# Mutating a minibinder against a DUF3558 domain-containing protein

The surface covered by the binder was a patch of β-strands bearing aromatic and aliphatic side chains, bordered by loops rich in charged and polar residues. It belonged to a DUF3558 domain-containing protein from Actinomycetes, and the binder was a three-helix minibinder of 69 residues. All structures and binding effects described here were computed, not measured in a laboratory.

Target sequence: MLLPLTGCTYSIQGEPVAAPLPPLAIETPRKTAGVDPCALVTEKDLKPLGTLKFKPVPRTELANSCLYTLNEGPYVMVAVPYRSFDESKKSQADGREIETAKHATWLSCARQSSDKDMVCTATIAVTRDESLLVAIGMGGDATESTASKALEPIRREALKRMPPA

Starting binder sequence: MSVEELEKAQKALIKEMKEKGVPEELRKAGDDLIELMKSKKDALDEGDQESANELEMMIHSIKFGIHIF

Modelled complex:
């Protein structure tokens, strides 16, 4: 008859109160309007991975994006403005929180079914509602560790190049 | 990639998109991904580097789109 009552965190019959969103680390909010995603990553940043096959190119498959293609095989995408950190966390539940220059970052990596490439995407909070996306694809010999490590300096430098809000 | 490898990749991609519940526009782009890979191979075999480069960019962009959905 009586349900076990084990503490104030258990709510039978009560309406749950919506939890406020957790604090989100954003060291320096960034201006996103007018930022060119093709200008946020340089050949110097990419040099450990290789050399650009051609100049970076805006893409329409993802809004506000630019693709960086290397002769050696890796490819990098930057998009800004991108969806909020919270939307990426919700959409990519298999990801994890990391940090980029004291900005909350949602990192999600997966092996692609189509060709076994390792793809990692980092959604870097630049305001509560907007992010900088920096992503890398690498060939089938890459691991999640390899791809996420290769992405780290690239995402750090791209964030630093964004103007402060 | 061989024809057999591309057909296997197509089946795997269709299965992944179905399991994720991917929107129709993205599913269509993903269905086309294998045909883009075949077209890129054909362009390279014909020495059409300009077409091969555009196909490569489309392929990479679609892979990111599928992943971030």
């Amino acid at each position: 008859m009586l349900l076990p009552l084990t503490g104030c965190t258990y709510s039978i019959q009560g309406e749950p109160v919506a939890a406020p969103l957790p604090p989100l680390a954003i060291e320096t909010p960034r201006k996103t309007a007018g930022v060119d995603p093709c200008a946020l990553v340089t050949e110097k940043d990419l040099k450990p991975l290789g050399t650009l096959k051609f100049k970076p190119v805006p893409r329409t498959e993802l809004a506000n994006s630019c693709l960086y293609t290397l002769n050696e095989g890796p490819y990098v995408m930057v998009a800004v403005p991108y969806r909020s950190f919270d939307e990426s966390k919700k959409s990519q539940a298999d990801g994890r929180e990391i940090e980029t220059a004291k900005h909350a970052t949602w990192l999600s990596c997966a092996r692609q079914s189509s060709d076994k490439d390792m793809v990692c995407t980092a959604t870097i909070a630049v305001t509560r509602d907007e992010s900088l996306l920096v992503a890398i694809g690498m060939g089938g010999d890459a691991t999640e560790s390899t791809a996420s490590k290769a992405l780290e300096p690239i995402r750090r430098e791209a964030l630093k190049r964004m103007p402060p809000a | 990639m061989s024809v057999e490898e591309l057909e296997k990749a197509q089946k795997a991609l269709i299965k992944e998109m179905k399991e994720k519940g991917v929107p129709e526009e993205l599913r269509k782009a993903g269905d086309d991904l294998i045909e883009l890979m075949k077209s890129k191979k054909d362009a390279l075999d014909e020495g059409d580097q300009e077409s091969a480069n555009e196909l490569e960019m489309m392929i990479h962009s679609i892979k990111f789109g599928i992943h971030i959905f």

Helix 3 supplied most of the starting interface. Its Met57, His60 and Phe64 covered target residues including Phe54, Leu67, Tyr75 and Met77, while its His67 and Ile68 lay against target Thr121. Binder Glu54, Glu56 and Lys63 formed salt bridges around this patch. Each trial applied several mutations together to the best design so far.

## 1. Ala12Ile, Glu54Ile and Ile62Val

For the variant carrying Ala12Ile, Glu54Ile and Ile62Val, predicted affinity fell sharply relative to the starting design. Isoleucine at binder position 54 could not maintain the salt bridge to target Arg59, a plausible cost. Residue 12 still only grazed target Ser113, and the shorter Val62 lost a marginal contact with target Glu61. The starting design was retained.

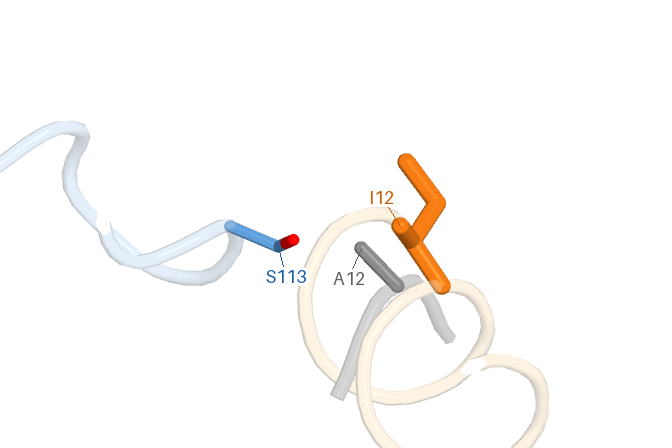
Ala12Ile beside target Ser113, with the old side chain in gray, the new one in orange and the target residue in blue. These views use one predicted model apiece and draw its polar contacts as dashes; the text counts only contacts that most of the models share.

## 2. Ala9Arg, Asn53Trp, Lys63Tyr and His67Ser

Ala9Arg, Asn53Trp, Lys63Tyr and His67Ser were predicted to leave the binder holding the target far less tightly, and were discarded. Tyr63 gave up the salt bridges to target Asp115 and Asp117, while Ser67 exchanged extensive strand contacts for a hydrogen bond to target Gln112. Trp53 lost hold of target Phe54. A hydrogen bond from Arg9 to the backbone of target Ser114 apparently could not compensate.

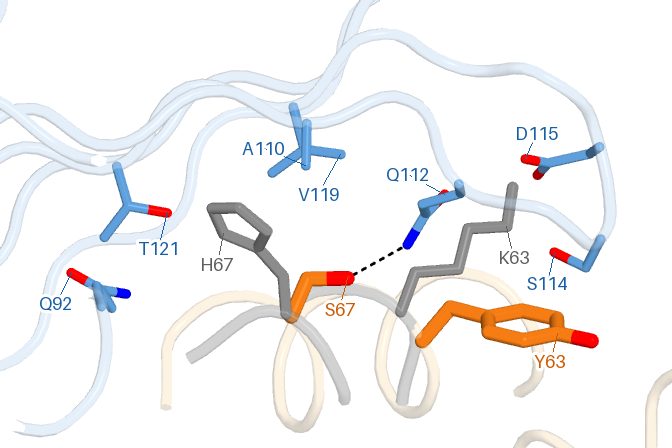
His67Ser and Lys63Tyr with target Gln112, Asp115, Val119 and Thr121.

## 3. Met37Lys, Asn53Asp, His60Asn and Phe64Met

Met37Lys, Asn53Asp, His60Asn and Phe64Met made the modelled binder bind better, giving a new best design so far. Asp53 added a salt bridge to target Lys53, which may have contributed. Flexible Met64 retained most of phenylalanine's hydrophobic partners, including target Tyr75, Met77 and Val119, although both it and Asn60 lost target Leu67. Residue 37 no longer rested on target Asp115. No single mutation could be credited.

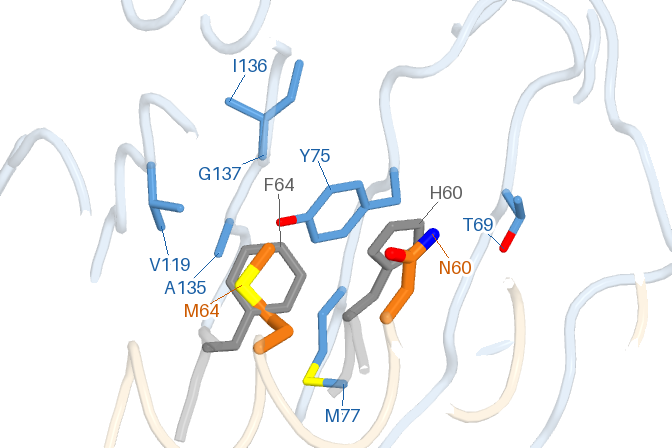
Phe64Met and His60Asn with target Tyr75, Met77, Val119 and Ile136.

## 4. Glu16Gln, Glu54Asp and Ile68Met

Glu16Gln, Glu54Asp and Ile68Met were expected to leave the complex about as stable, and were not adopted. Gln16, in helix 1, gained hydrogen bonds to target Arg111 and Ser113, and Met68 stayed against target Leu62 and Leu133. Residue 54 had little contact left to lose. Losses elsewhere, including that between binder Met64 and target Val119, may have offset the gains.

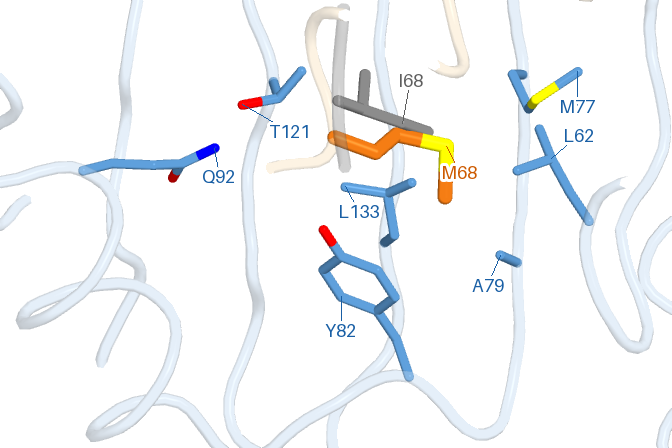
Ile68Met with target Leu62, Met77, Tyr82 and Leu133.

## 5. Leu26Phe, Ile62Tyr and Met64His

With Leu26Phe, Ile62Tyr and Met64His, computed affinity dropped steeply, and the set was rejected. The binder could not be placed reliably, so its new contacts were unknown. Polar histidine may have suited the hydrophobic site of Met64 poorly, or the larger rings at binder positions 26 and 62 may have crowded target Glu61.

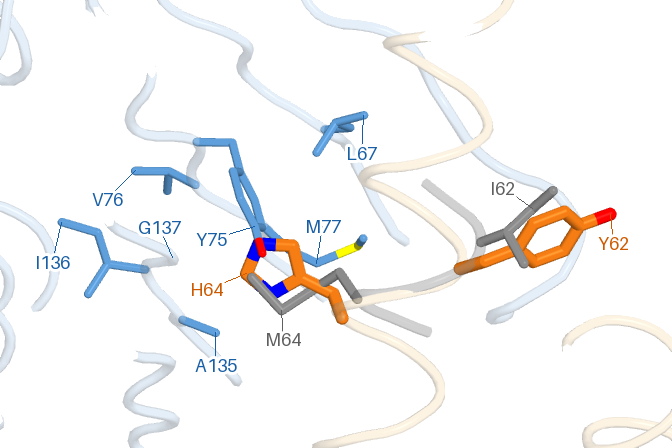
Met64His and Ile62Tyr with target Tyr75, Met77, Ala135 and Ile136.

## 6. Asp53Tyr, Asn60Leu and His67Tyr

Asp53Tyr, Asn60Leu and His67Tyr left the binder much more loosely bound in the predictions. Tyr53 still lay against target Lys53 but lacked the charge for a salt bridge, and Tyr67 lost histidine's hydrogen bond to target Gln112. These polar losses possibly outweighed the added packing of Leu60 against target Leu67 and Thr69. None of the mutations was kept.

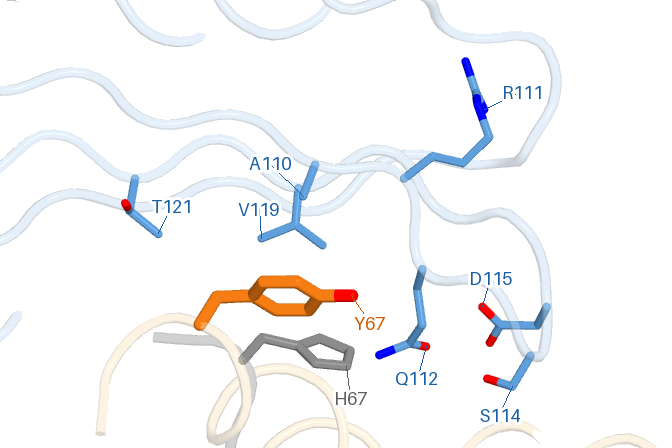
His67Tyr with target Ala110, Gln112 and Val119.

## 7. Ile62Arg, His67Gln and Phe69Gln

Ile62Arg, His67Gln and Phe69Gln made predicted binding worse and were set aside. Arg62 formed a salt bridge with target Glu61, and both glutamines made backbone hydrogen bonds to target loops. However, the binder shifted, separating its Asp53 from target Lys53 and its Met64 from target Val119. The new polar contacts seemed to come at the expense of established ones.

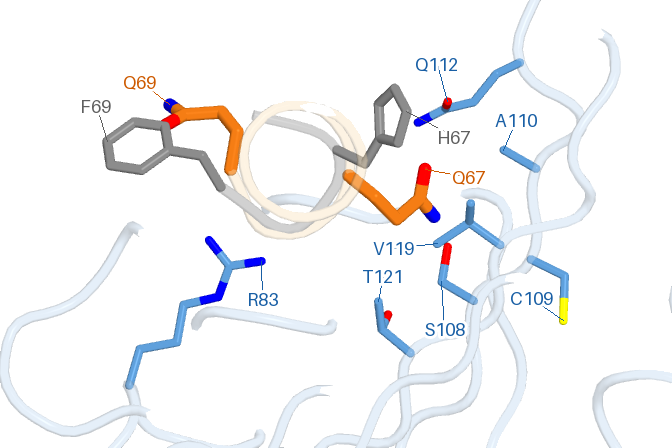
His67Gln and Phe69Gln with target Arg83, Gln112, Val119 and Thr121.

## 8. Glu16Asn, Glu56Asn and Lys63Leu

Glu16Asn, Glu56Asn and Lys63Leu were expected to leave the strength of the complex essentially unchanged. Asn56 lost the salt bridge to target Lys53, Leu63 lost those to target Asp115 and Asp117, and Asn16 made no lasting contact. The contacts did not readily explain this tolerance, which suggested that these bridges were dispensable here. The design from trial 3 remained in place.

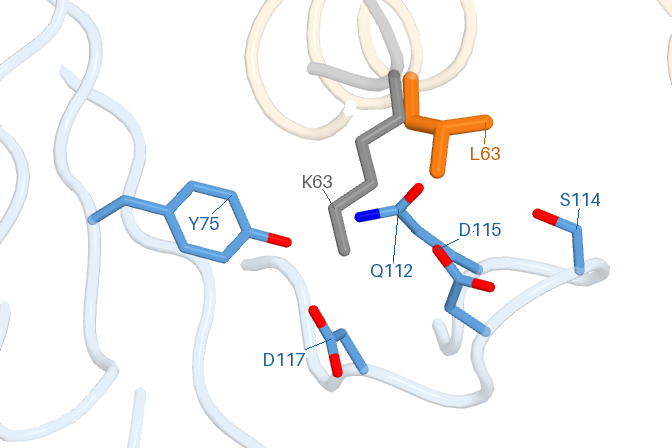
Lys63Leu with target Gln112, Ser114, Asp115 and Asp117.

## 9. Leu13Ile, Glu16Leu, Glu56Ile and Met57Leu

For the Leu13Ile, Glu16Leu, Glu56Ile and Met57Leu variant, predicted affinity fell far below that of the best design so far, which was retained. Ile13 and Leu16 lost touch with the target loop around Ser114, while Leu57 added target Leu67 to its partners. Ile56 forfeited the salt bridge to target Lys53, but trial 8 had tolerated that loss, so the cause remained unclear.

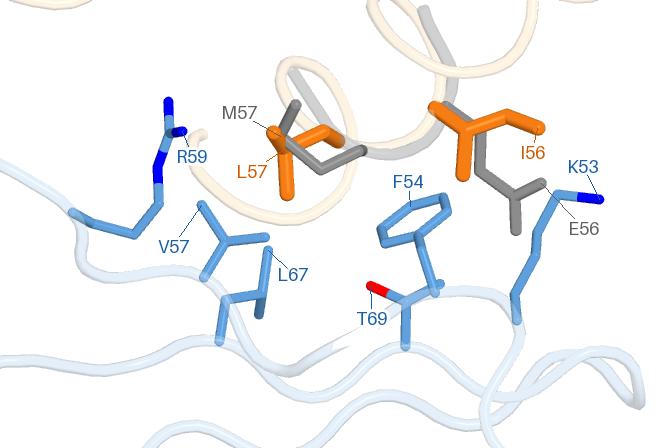
Met57Leu and Glu56Ile with target Lys53, Phe54, Val57 and Leu67.

## 10. Ala12Thr, Asp53Glu, Ser61Glu and Phe69Trp

Ala12Thr, Asp53Glu, Ser61Glu and Phe69Trp were predicted to loosen binding greatly and were dropped. Binder Ser61 had hydrogen-bonded to target Glu61; its replacement lost that bond and may have brought like charges together. The longer Glu53 failed to preserve the salt bridge to target Lys53. Thr12 only brushed target Ser113, and Trp69 engaged target Arg83 through a backbone hydrogen bond.

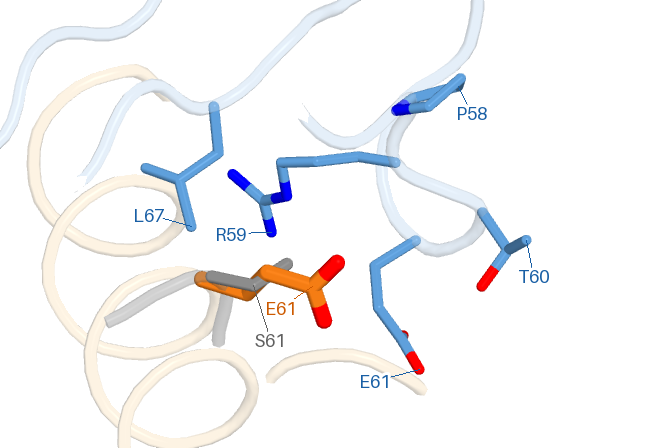
Ser61Glu with target Arg59, Glu61 and Leu67.

## 11. Glu54Lys, Ile68Met and Phe69Trp

Glu54Lys, Ile68Met and Phe69Trp made the modelled binder bind far worse and were not carried forward. Met68 kept isoleucine's packing partners and had been tolerated in trial 4, pointing tentatively to the other mutations. Lys54 made no stable contact and might have been repelled by target Arg59, while bulky Trp69 offered only a backbone hydrogen bond to target Ser91.

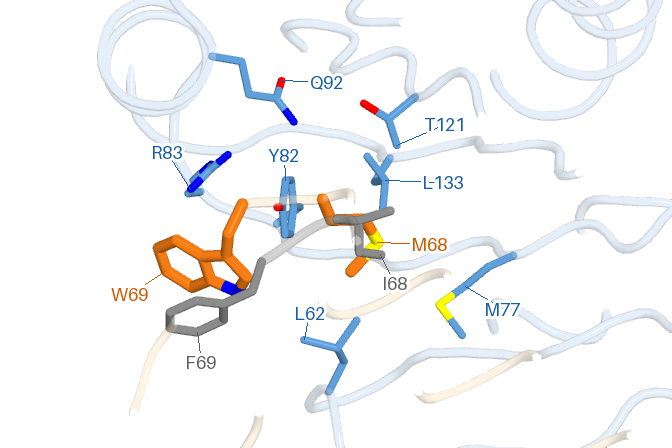
Ile68Met and Phe69Trp with target Leu62, Tyr82, Arg83 and Leu133.

## 12. Ala29Phe, Glu56Lys, Ser61Met and Ile68Phe

Ala29Phe, Glu56Lys, Ser61Met and Ile68Phe were expected to weaken the complex severely and were rejected. No dependable binding geometry emerged, leaving only the earlier contacts as a guide. Lys56 reversed a charge that had paired with target Lys53, Met61 removed a hydroxyl beside target Glu61, and Phe68 was perhaps too large for the space by target Leu62 and Leu133.

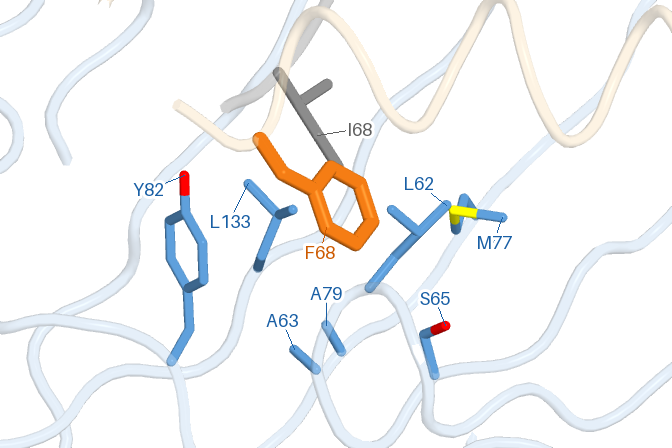
Ile68Phe with target Leu62, Met77, Tyr82 and Leu133.

## 13. Glu16Ser, Ile62His, His67Gln and Ile68Val

With Glu16Ser, Ile62His, His67Gln and Ile68Val, computed affinity declined sharply, and the variant was discarded. Gln67 lost contact with target Gln112, the smaller Val68 no longer reached target Met77, and Ser16 had no stable partner. His62 gained a hydrogen bond to target Glu61, but sparser packing at the end of helix 3 may have mattered more.

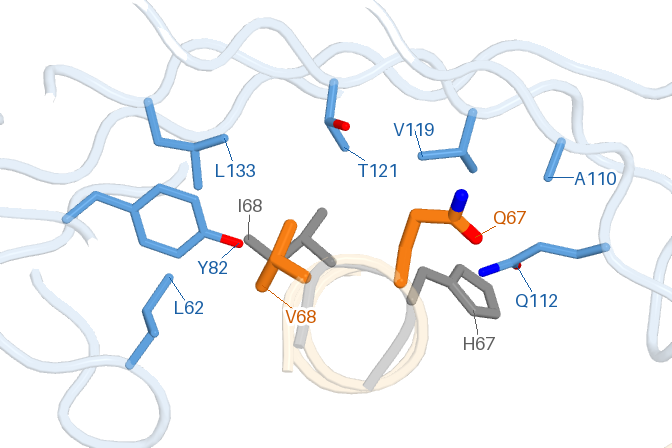
Ile68Val and His67Gln with target Leu62, Gln112, Val119 and Leu133.

## 14. Leu26Phe, Ala29Ser and Lys63Tyr

Leu26Phe, Ala29Ser and Lys63Tyr were predicted to leave the binder much less tightly bound and were not kept. In helix 2, Phe26 lost contact with target Glu61, and residue 29 remained uninvolved. Tyr63 lay against target Asp115 and Asp117 without salt bridges. Since leucine had been tolerated there, aromatic bulk or the helix 2 mutations seemed likelier causes than lost charge alone.

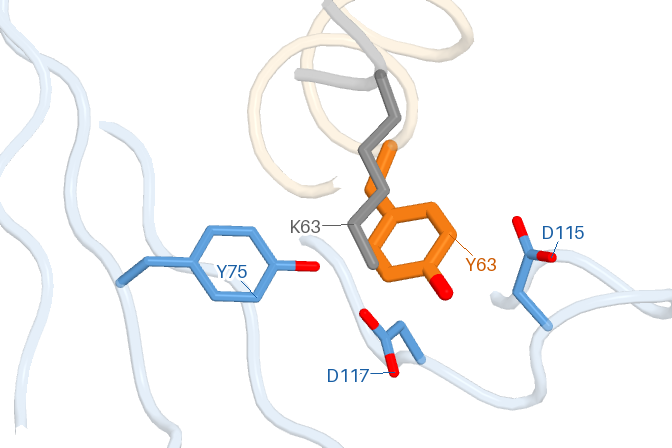
Lys63Tyr with target Tyr75, Asp115 and Asp117.

## 15. Ala12Val, Ala29Thr and Ser61Asn

Ala12Val, Ala29Thr and Ser61Asn made predicted binding far worse, so the design from trial 3 stood. Asn61 hydrogen-bonded to target Arg59 as well as Glu61, while Val12 and Thr29 merely skimmed the target. These contacts did not explain the decline. Replacing helix-favoring alanines with β-branched residues may have destabilized the binder itself.

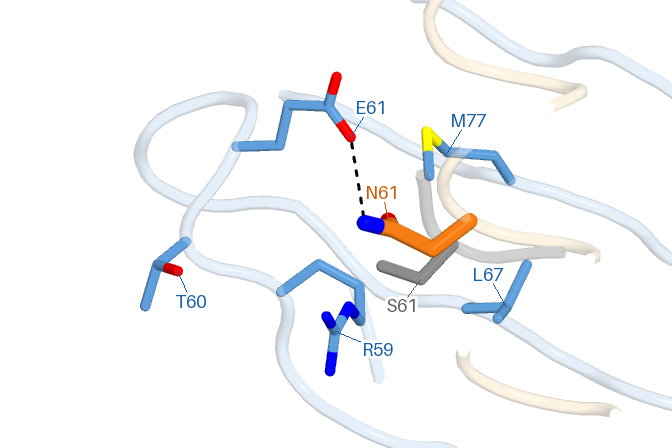
Ser61Asn with target Arg59, Glu61 and Leu67.

## 16. Lys37Met, Met57Ile and Ile68Asn

Lys37Met, Met57Ile and Ile68Asn were expected to strengthen the complex, and the variant became the best design so far. Asn68 preserved packing against target Leu62 and Leu133 while adding hydrogen bonds to target Gln92 and Thr121, suggesting that an amide suited this partly polar site. Ile57 exchanged target Val57 for Arg59 and Leu67, and the restored Met37 rested on target Ser114 and Asp115. Their contributions could not be separated.

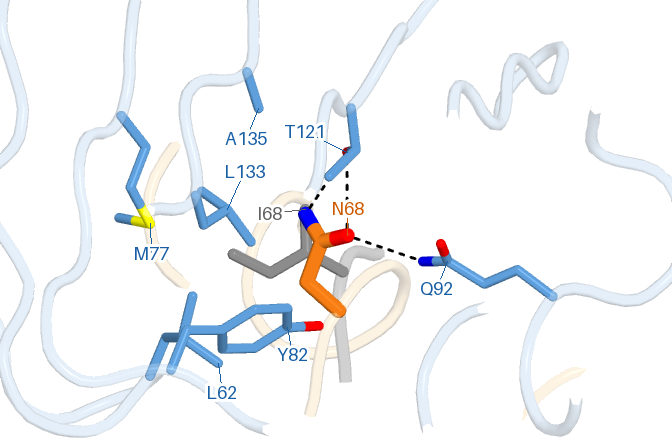
Ile68Asn with target Leu62, Gln92, Thr121 and Leu133.

## 17. Ala12Leu, Ile57Phe and Asn60Thr

For the Ala12Leu, Ile57Phe and Asn60Thr variant, predicted affinity stayed roughly level, and the mutations were not adopted. Phe57 kept isoleucine's partners and added target Val57, Thr60 covered target Leu67 and Tyr75 as asparagine had, and residue 12 remained peripheral. Largely conserved packing probably accounted for the similar result.

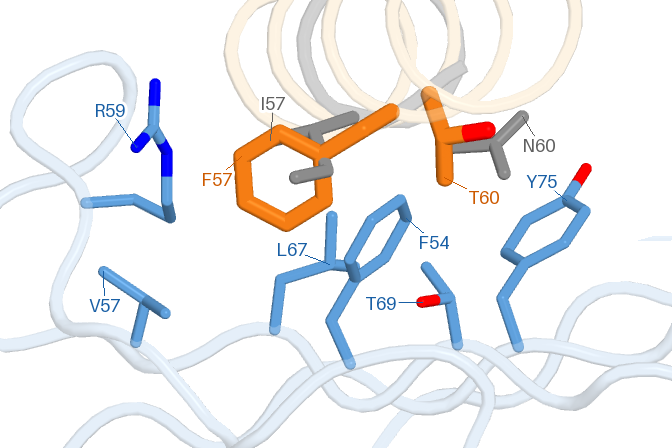
Ile57Phe and Asn60Thr with target Phe54, Val57, Leu67 and Tyr75.

## 18. Leu33His, Asp53Leu and Ile62Arg

Leu33His, Asp53Leu and Ile62Arg left the binder far less tightly bound in the predictions and were discarded. Leu53 touched target Lys53 but lost both the salt bridge and the packing against target Phe54, consistent with a preference for aspartate. His33 gained a hydrogen bond to target Ser114, whereas Arg62 scarcely reached target Glu61.

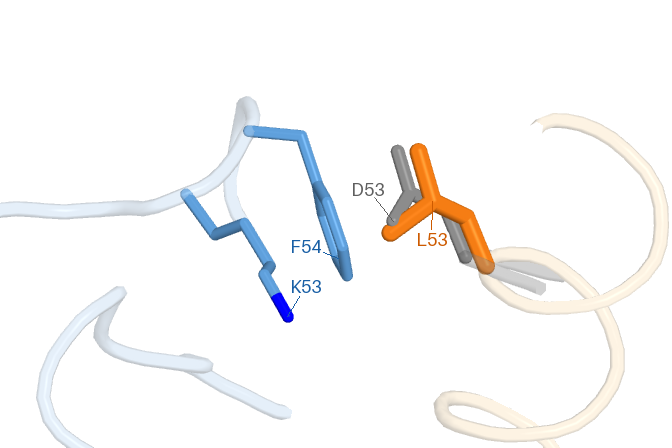
Asp53Leu with target Lys53 and Phe54.

## 19. Glu56Asp, Ile57Lys and Asn60Thr

Glu56Asp, Ile57Lys and Asn60Thr made the modelled binder bind worse and were not retained. Thr60 preserved its contacts, as in trial 17, so the other mutations were likelier causes. Lys57 lost target Arg59 and Leu67 and brought charge to a largely hydrophobic site. The shorter Asp56 kept the salt bridge to target Lys53 but no longer reached target Thr69.

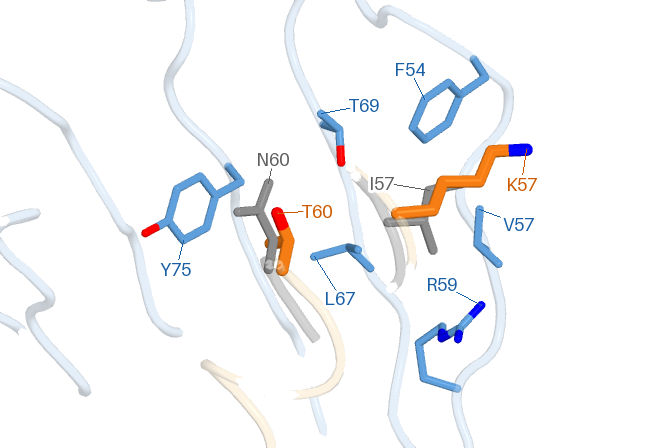
Ile57Lys and Asn60Thr with target Phe54, Arg59, Leu67 and Tyr75.

## The final design and the target's preferences

The best design overall came from trial 16 and was predicted to bind far better than the start, with a confidently modelled interface. It carried Asn53Asp, Met57Ile, His60Asn, Phe64Met and Ile68Asn, all in helix 3, position 37 having returned to methionine.

Final binder sequence: MSVEELEKAQKALIKEMKEKGVPEELRKAGDDLIELMKSKKDALDEGDQESADELEIMINSIKMGIHNF

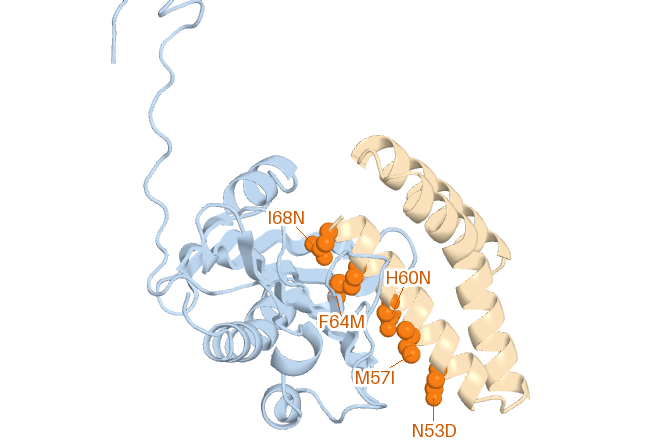
The final complex, with the target in pale blue, the binder in pale orange and side chains that differ from the start as orange spheres.

Although grouped mutations made individual preferences tentative, the predictions favored a helix with a hydrophobic center and polar flanks. Binder Met64 covered target Tyr75, Met77 and Val119, while position 57 suited a hydrophobic residue such as isoleucine or phenylalanine, and position 60 a compact asparagine or threonine. On the flanks, they favored Asp53 opposite target Lys53, a small Ser61 beside target Arg59 and Glu61, His67 over target Val119, and Asn68 bonded to target Gln92 and Thr121. The salt bridges of binder Glu56 and Lys63 appeared less essential.

The predictions disfavored every set that replaced binder Asp53, Ser61 or His67, and also those that altered Ala29 or Ile62, despite their minimal target contact. Other binder substitutions they counted against were lysine at 57, histidine at 64, phenylalanine at 26 or 68, tyrosine at 63 and tryptophan at 69. Overall, they favored modestly sized side chains matched to their neighbors' chemistry over added aromatic bulk.